# Swaps in a minibinder against a stage 0 sporulation protein A homolog

The surface this binder covers is a largely hydrophobic patch, built from helices and the loops between them and edged with charged side chains. It belongs to a stage 0 sporulation protein A homolog from Sulfobacillus thermosulfidooxidans, of which the sequence here may be a single domain.

Target sequence: MIRIMIIEDQSLVRDALVALLSLQPAIEVIGYAASGQEGVELVRNLKPDVVLLDIQMPRGDGIWATREIRRLCPDVRCLLLTTFAKDEYLRQGLAAGASGYVLKDTPTDEVVRAIEAVLEGKMWITPSMQARLSELFQQDALTERERKVLQLAQNGATNRQIAAALFLAEGSVKNLWTEIFSKLSAKNRVEAIAIAREKGII

Starting binder, a 76-residue minibinder: SLAGLDPVPKDTLTFLYEFLRELSPDGVISISVARRMFDIIFPDLENIDEYWDELEEWLKANPRASKEEFEEVLRR

The two are predicted to dock like this:
């Protein structure tokens, strides 16, 4: 029997999850809480195998509770519930030590598979969430040549000097600046250098 | 040492390692994409530059290391 807890502030959602998951033969719902703080305390006492947490609880309670549970009870796995696969929720949950994410409208049999997977040490991320992470990590990546353009420009090089240093035509350097401006969301060279320094690119 | 990443669970790091390998067509992790991942996921991680130097050096020396080899490095 897999021992689970549910942390969800909305009573209708919480009661539905408890009822649906209690019907599953491999699962025992051993507790539930309406807040992150109450939930963390119960987890310490009951030591479930998996906790289902609503990431969207008020005042950041879901992320905070995830971090506290993973800190205090590292054997307990946290599976986050969300209505939307927002980039910020994906980032924050990973940083807090979540073992996976499910959407609140996920069929119960898929939620059971997610619970089983995280107990085996797997991360449960849906294909749509994987696609969001891929976009997030790759979206503003500068090429090595673009990074070299910024490094030379940071030191005061003109486009003519940059072209000479990289063995390019000046028109090619102008095209590289266009790509750099797009990737950094910069309006001009001065802003691009400032953003790149702020992000640690240069 | 990479073992000093206390705020981050090792299974989170292992997942992110494997995810970054799958983003590359040849399975070799891009150093710039890896740094971007750290900046996005762990924006407030103290001493990230200390850990980053060691991780970057390891990635360059081990461009095709398995998930299991990465997990072993985290134990050190």
């Amino acid at each position: 029997m897999i021992r689970i807890m549910i942390i969800e502030d909305q009573s209708l959602v919480r009661d539905a999850l408890v009822a649906l998951l209690s019907l599953q033969p491999a699962i025992e719902v051993i507790g539930y809480a309406a807040s992150g703080q109450e939930g963390v305390e119960l987890v310490r006492n009951l030591k479930p195998d998996v906790v289902l947490l609503d990431i969207q609880m008020p005042r950041g309670d879901g992320i905070w509770a995830t971090r506290e549970i993973r800190r205090l009870c590292p054997d307990v796995r946290c599976l986050l519930l969300t209505t939307f696969a927002k980039d910020e929720y994906l980032r924050q949950g990973l940083a807090a030590g979540a073992s996976g994410y499910v959407l609140k409208d996920t069929p119960t049999d898929e939620v059971v598979r997610a619970i089983e997977a995280v107990l085996e040490g797997k991360m449960w991320i849906t294909p749509s969430m994987q696609a969001r992470l891929s976009e997030l990590f790759q979206q503003d990546a500068l090429t090595e040549r673009e990074r070299k353009v910024l490094q030379l420009a940071q030191n005061g090089a003109t486009n003519r000097q940059i072209a000479a240093a990289l063995f390019l035509a000046e028109g090619s350097v102008k095209n590289l600046w266009t790509e750099i401006f797009s990737k950094l969301s910069a309006k001009n060279r001065v802003e691009a250098i400032a953003i790149a320094r702020e992000k640690g690119i240069i | 040492s990479l073992a000093g990443l206390d705020p981050v669970p090792k299974d989170t790091l292992t997942f992110l390692y494997e995810f970054l390998r799958e983003l590359s067509p040849d399975g070799v992790i891009s150093i710039s994409v890896a740094r971007r991942m750290f900046d996005i996921i762990f924006p407030d991680l103290e001493n990230i530059d200390e850990y980053w130097d060691e991780l970057e050096e390891w990635l360059k020396a081990n461009p095709r290391a398995s998930k299991e080899e990465f997990e072993e490095v985290l134990r050190r």

At the start, binder helix 1 lays T12, F15, L16, F19 and L23 across the target's L94, M123, I125, L133, S134 and F137. Binder helix 2 covers the target's R91, A95, L136 and F137.

All structures and outcomes here are computed, not measured, and real binding may differ. Every swap is in the binder, and each variant is compared with the working design, the best one up to that point.

## 1. D11->F

Problem: Does D11->F, in helix 1, help or harm binding?

Solution: It is predicted to help. D11 forms salt bridges with the target's R70 and R77. F11 gives these up and rests against the target's R70, G97, S99 and M123, while binder V33 picks up the target's Q138. Exposed salt bridges compete with water, so covering this surface with a ring may be worth more. This variant becomes the working design.

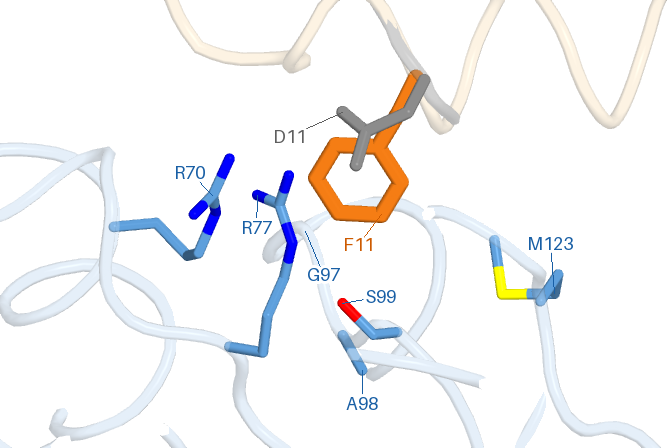
D11->F near the target's R70, R77, G97, S99 and M123, with the old side chain gray, the new one orange and target residues blue. These views use one predicted model apiece and draw its polar contacts as dashes; the text follows the consensus of the predictions, so the two can differ.

## 2. L20->M

Problem: After L20->M, in helix 1, does the binder hold the target more or less avidly?

Solution: Less avidly, the prediction suggests. L20 only grazes the target's F137. The longer methionine reaches it fully, but binder L23 loses its own contact with that ring. One contact seems to be traded for another, using a more flexible side chain that costs more to immobilize. The swap is dropped.

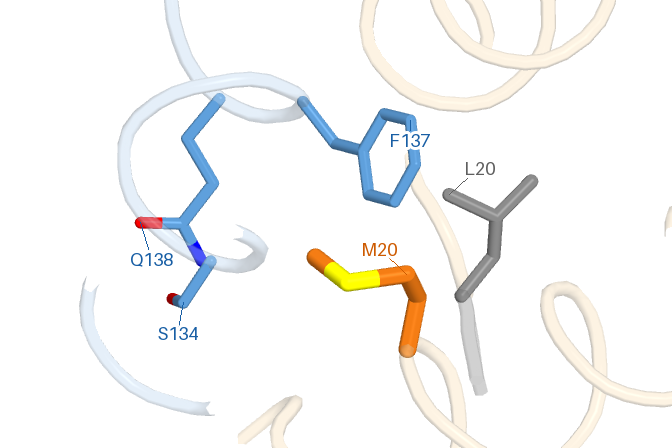
L20->M beside the target's S134, F137 and Q138.

## 3. P25->E and D39->E

Problem: Rate P25->E, in a loop, together with D39->E, in helix 2, as positive, negative or null for affinity.

Solution: Negative, as modelled. Neither position touches the target consistently, before or after, yet the binder settles differently. Its F11 gains the target's R77, and its E22 hydrogen-bonds to the target's Q130. Meanwhile binder T12 loses both its packing and its backbone hydrogen bond with the target's L94, and binder L23 leaves the target's S134. These losses may outweigh the gains, though neither swap can be singled out here. Both are dropped.

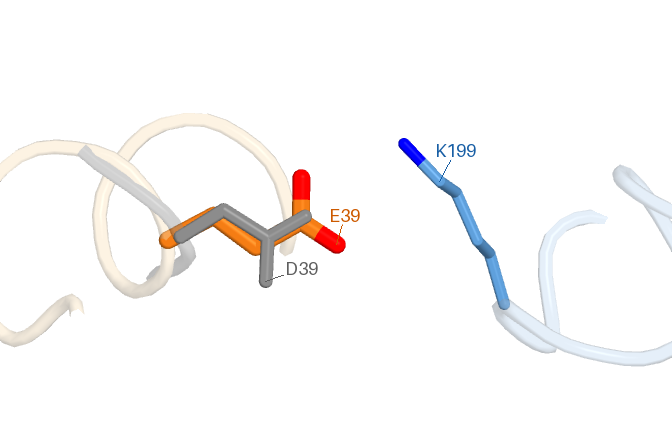
D39->E with the target's K199.

## 4. L23->F

Problem: With L23->F, in helix 1, is binding tightened or loosened?

Solution: Loosened, going by the prediction. L23 touches the target's S134, F137 and Q138, whereas phenylalanine misses F137 and the binder moves. Binder F11 gains the target's R77 and binder P43 its A95, but binder T12 loses its hydrogen bond and V33 parts from the target's F137 and Q138. The rigid ring probably fits this corner poorly. Leucine stays.

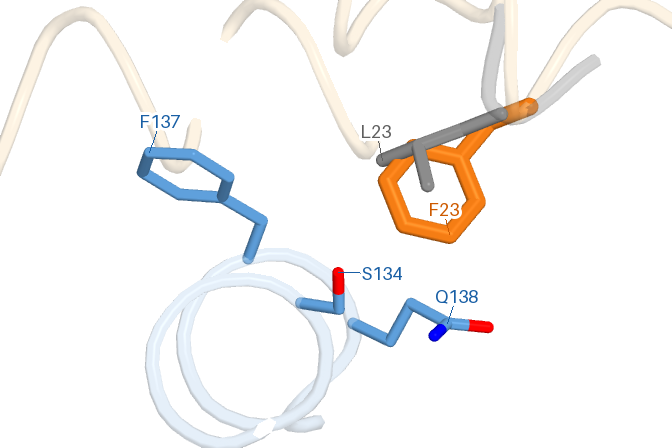
L23->F beside the target's S134, F137 and Q138.

## 5. F11->E and F19->Y

Problem: Do F11->E and F19->Y, both in helix 1, damage the interface?

Solution: Yes, predicted binding suffers badly, and the binder can no longer be placed reliably. Glutamate replaces the ring lying by the target's G97 and M123 with a charge. Tyrosine adds a hydroxyl where F19 nestles among the target's Q130, L133, S134 and F137, and burying it without a partner could be costly. Either swap or both may be responsible, and neither is kept.

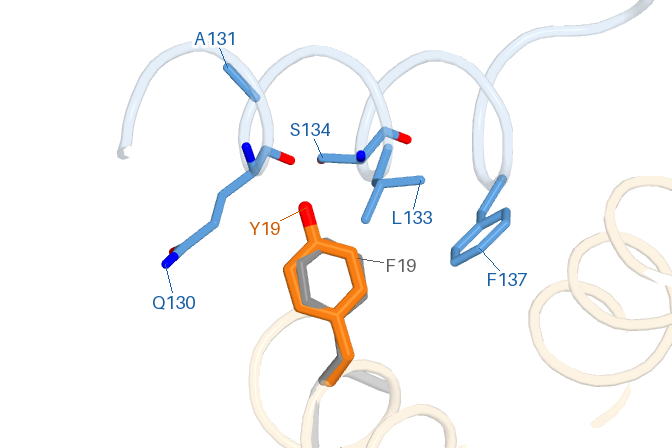
F19->Y, overlaid on the earlier pose, with the target's Q130, L133, S134 and F137.

## 6. V8->M and R36->Q

Problem: Do V8->M, in helix 1, and R36->Q, in helix 2, help or harm binding?

Solution: They are predicted to harm it greatly, leaving no trustworthy model of the complex. V8 merely brushes the target's A95. R36 lies against the target's F137, hydrogen-bonds to its backbone and forms a salt bridge with the target's D140. Shorter, neutral glutamine cannot make that bridge, which is a plausible cause, although methionine may contribute. Both swaps are dropped.

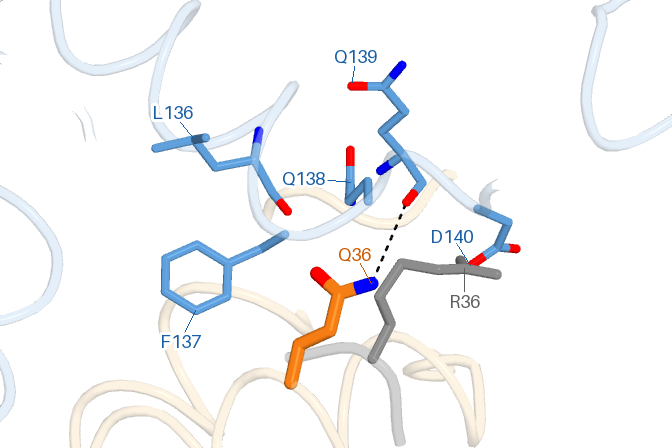
R36->Q with the target's L136, F137, Q139 and D140.

## 7. D39->E

Problem: After D39->E alone, does the binder bind more or less avidly?

Solution: Less avidly, according to the model. Neither acid makes a lasting contact with the target, and the only loss is between binder L23 and the target's Q138. The contacts do not explain the result well, but this swap may account for some of the decline in variant 3. Aspartate stays.

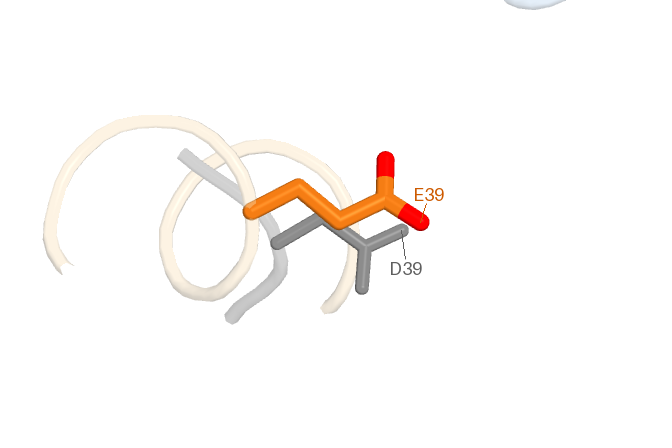
D39->E, with no target residue close enough to be drawn.

## 8. T12->V and V33->T

Problem: Rate T12->V, in helix 1, with V33->T, in helix 2, as positive, negative or null for affinity.

Solution: Negative, by prediction. Valine at 12 keeps the target's L94 and adds G97, but has no hydroxyl for the hydrogen bond to the L94 backbone. Threonine at 33 keeps the target's F137 and loses Q138. The two residues are similar in shape, so misplaced polarity at either site could be the cause. The working design is unchanged.

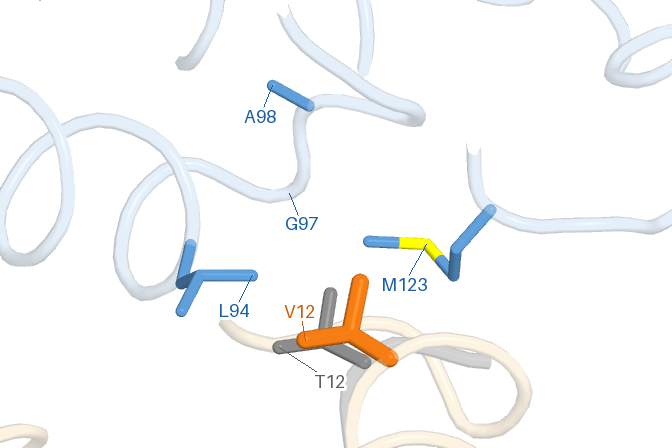
T12->V near the target's L94, G97 and M123.

## 9. R36->P

Problem: With R36->P, in helix 2, is binding tightened or loosened?

Solution: Greatly loosened, as computed, with no dependable placement of the binder. Proline cannot reproduce arginine's hydrogen bond to the target's F137 backbone or its salt bridge to D140, and it may also distort the helix. Together with variant 6, this suggests that arginine's reach and charge matter here. R36 stays.

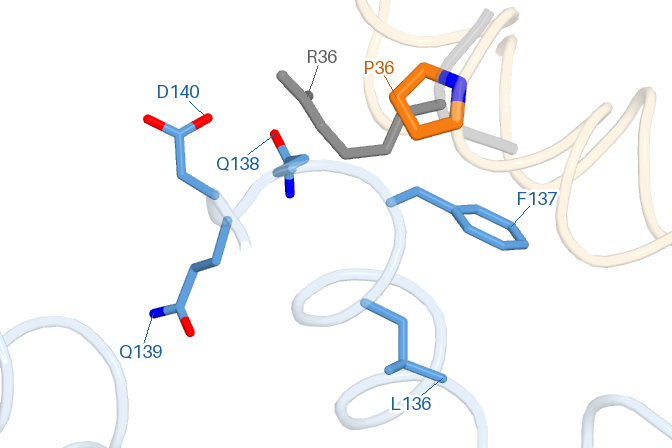
R36->P, overlaid on the earlier pose, with the target's L136, F137 and D140.

## 10. P25->E and E56->R

Problem: Do P25->E, in a loop, and E56->R, in helix 3, damage the interface?

Solution: No, binding is expected to benefit. Neither original residue engages the target consistently. Now E25 touches the target's E144 and R56 reaches its G200. Binder I31 also meets the target's I201, and binder S32 sits against the target's L142 and hydrogen-bonds to its backbone. The wider footprint probably explains the gain, but the credit cannot be divided between the swaps. Both enter the working design.

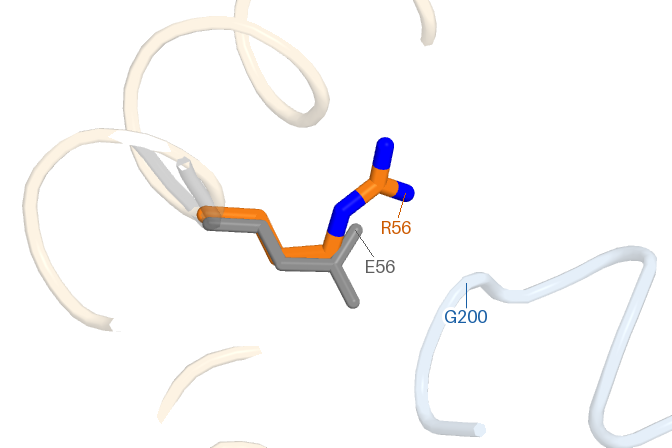
E56->R beside the target's G200.

## 11. K60->R

Problem: Does K60->R, in helix 3, help or harm binding?

Solution: Neither, really, in the prediction. The charge is conserved, and neither side chain stays in touch with the target. Binder E25 gains a hydrogen bond to the target's E144 backbone, to no evident benefit. The working design keeps lysine.

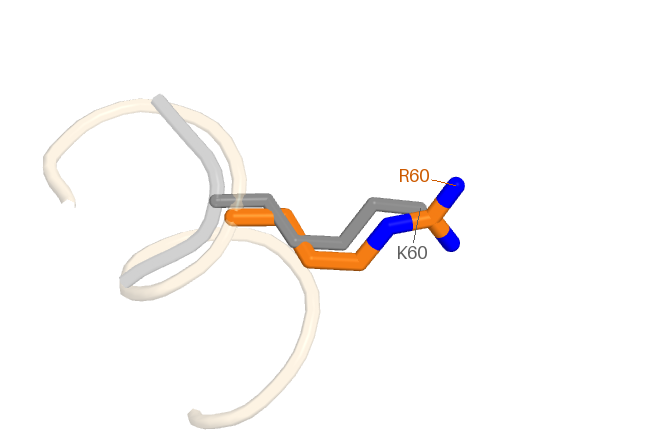
K60->R, with no target residue near enough to be shown.

## 12. S32->F and F42->V

Problem: After S32->F, in helix 2, and F42->V, in a loop, does the binder bind more or less avidly?

Solution: Far less avidly, the model suggests, and it finds no convincing arrangement. Phenylalanine at 32 cannot make serine's side-chain hydrogen bonds and may crowd the target's L142, whose backbone S32 engages. Valine at 42 shrinks a side chain that touches the target's A95 and may also support the binder's fold. Their effects cannot be separated, and both are dropped.

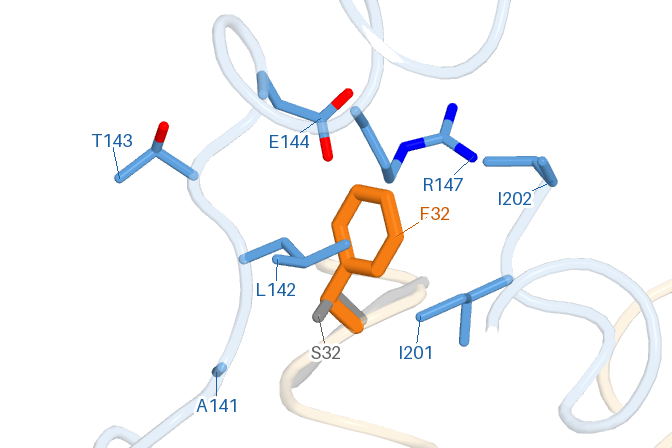
S32->F, overlaid on the earlier pose, with the target's A141, L142, R147 and I201.

## 13. E22->Q

Problem: Rate E22->Q, in helix 1, as positive, negative or null for affinity.

Solution: Strongly negative, as predicted, and the binder's position becomes uncertain. E22 has only a glancing contact with the target's Q130, and glutamine keeps its size while removing the charge. So light a contact does not explain so large an effect. Glutamate stays.

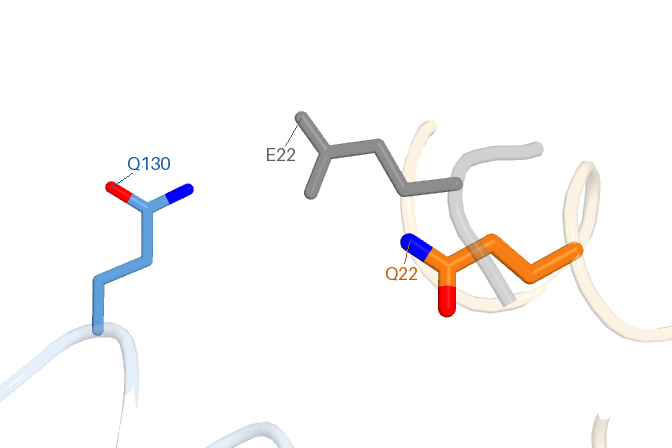
E22->Q, overlaid on the earlier pose, with the target's Q130.

## 14. I40->V

Problem: With I40->V, in helix 2, is binding tightened or loosened?

Solution: Tightened, by the look of the model. I40 touches the target's R91, L136 and F137, and the smaller valine gives up L136. Helix 1 contacts rearrange too: binder V8 gains the target's R70 and A96, and F11 regains R70 while leaving S99 and M123. Binder P9 leaves the target's G97. Trimming one carbon may let the helices seat more comfortably. The swap joins the working design.

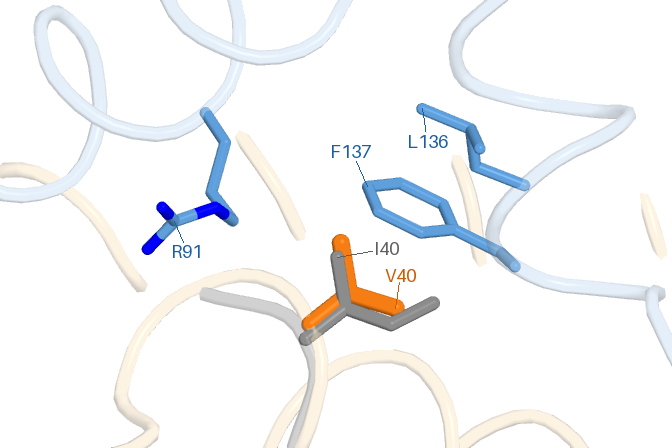
I40->V beside the target's R91, L136 and F137.

## 15. I31->L

Problem: Does I31->L, in helix 2, damage the interface?

Solution: Yes, predicted binding suffers severely, and no credible bound position remains. I31 leans on the target's R147. Leucine is the same size and similarly hydrophobic but branches farther from the backbone, so shape may be what matters here. Isoleucine stays.

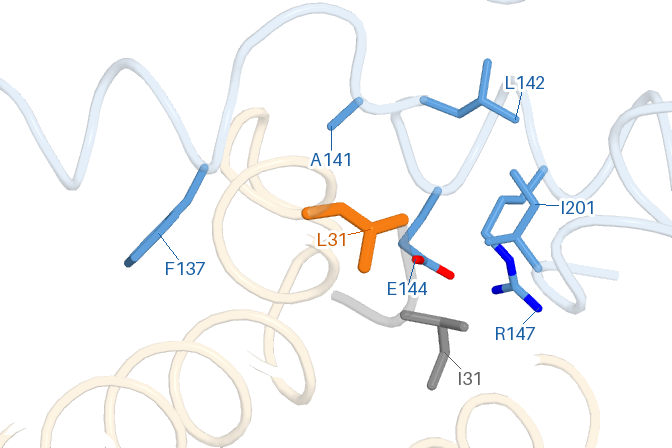
I31->L, overlaid on the earlier pose, with the target's L142, E144, R147 and I201.

## 16. F15->W and I48->Y

Problem: Do F15->W, in helix 1, and I48->Y, in helix 3, help or harm binding?

Solution: They are predicted to help. In the working design, F15 has drifted toward the target's G121, K122 and M123. Tryptophan spans the target's L94, M123, I125 and L133, while position 48 has no persistent target contact either way.

Binder F19 trades the target's I125 for S134, L20 takes over the target's F137 from L23, and R56 regains the target's G200. Binder E22 loses a hydrogen bond to the target's Q130. The larger ring plausibly fills the hydrophobic patch better, although an indirect effect of tyrosine cannot be excluded. Both swaps are kept.

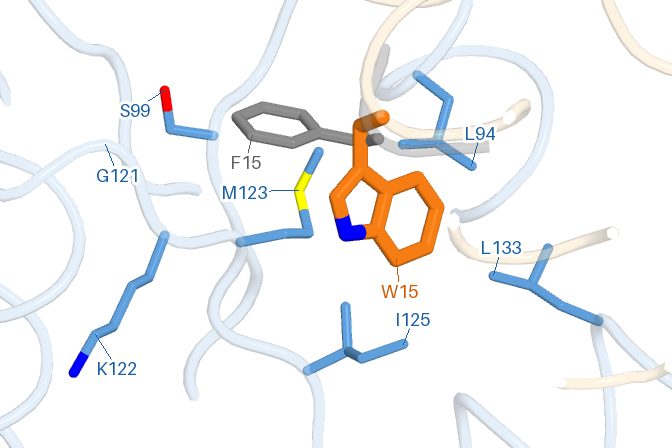
F15->W with the target's L94, G121, K122, M123, I125 and L133.

## What this target wants from a binder

The best design overall is variant 16, which carries D11->F, F15->W, P25->E, I40->V, I48->Y and E56->R. Its predicted binding is far better than the starting binder's, and its interface is modelled with confidence.

Final binder: SLAGLDPVPKFTLTWLYEFLRELSEDGVISISVARRMFDVIFPDLENYDEYWDELREWLKANPRASKEEFEEVLRR

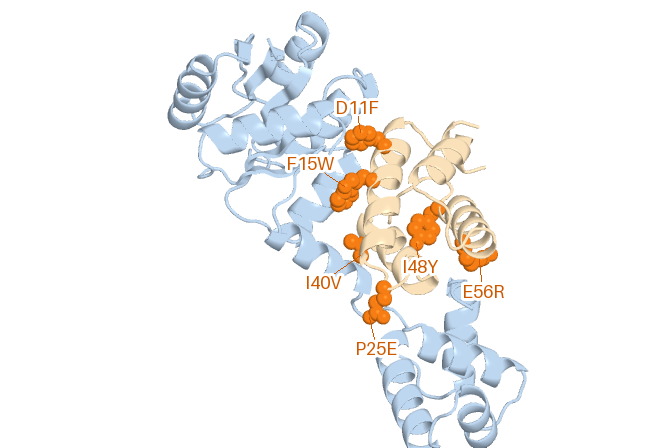
The final complex, with the target pale blue, the binder pale orange and side chains that differ from the start as orange spheres.

The predictions favor aromatic side chains along binder helix 1: F11 by the target's R70, R77 and G97, W15 on the patch around L94 and I125, and F19 by L133 and F137. The target's F137 is the hub, also met by binder L16, L20, V33, R36, M37, V40 and I41. Nearby, the models prefer leucine at binder positions 20 and 23 and the smaller valine at 40.

Polar contacts to the target's backbone frame this core. Binder T12 hydrogen-bonds to the target's L94, R36 now to its L136 and Q139, and R35 and W52 to its K199. Binder I31, S32 and R56 extend the interface over the target's L142, R147, G200 and I201.

The predictions argue against a ring at binder position 23, proline at 36, leucine at 31 and, for unclear reasons, glutamine at 22 or glutamate at 39. More tentatively, since the evidence comes from paired swaps, they favor keeping the hydroxyl at 12, a small residue at 32 and an unsubstituted ring at 19.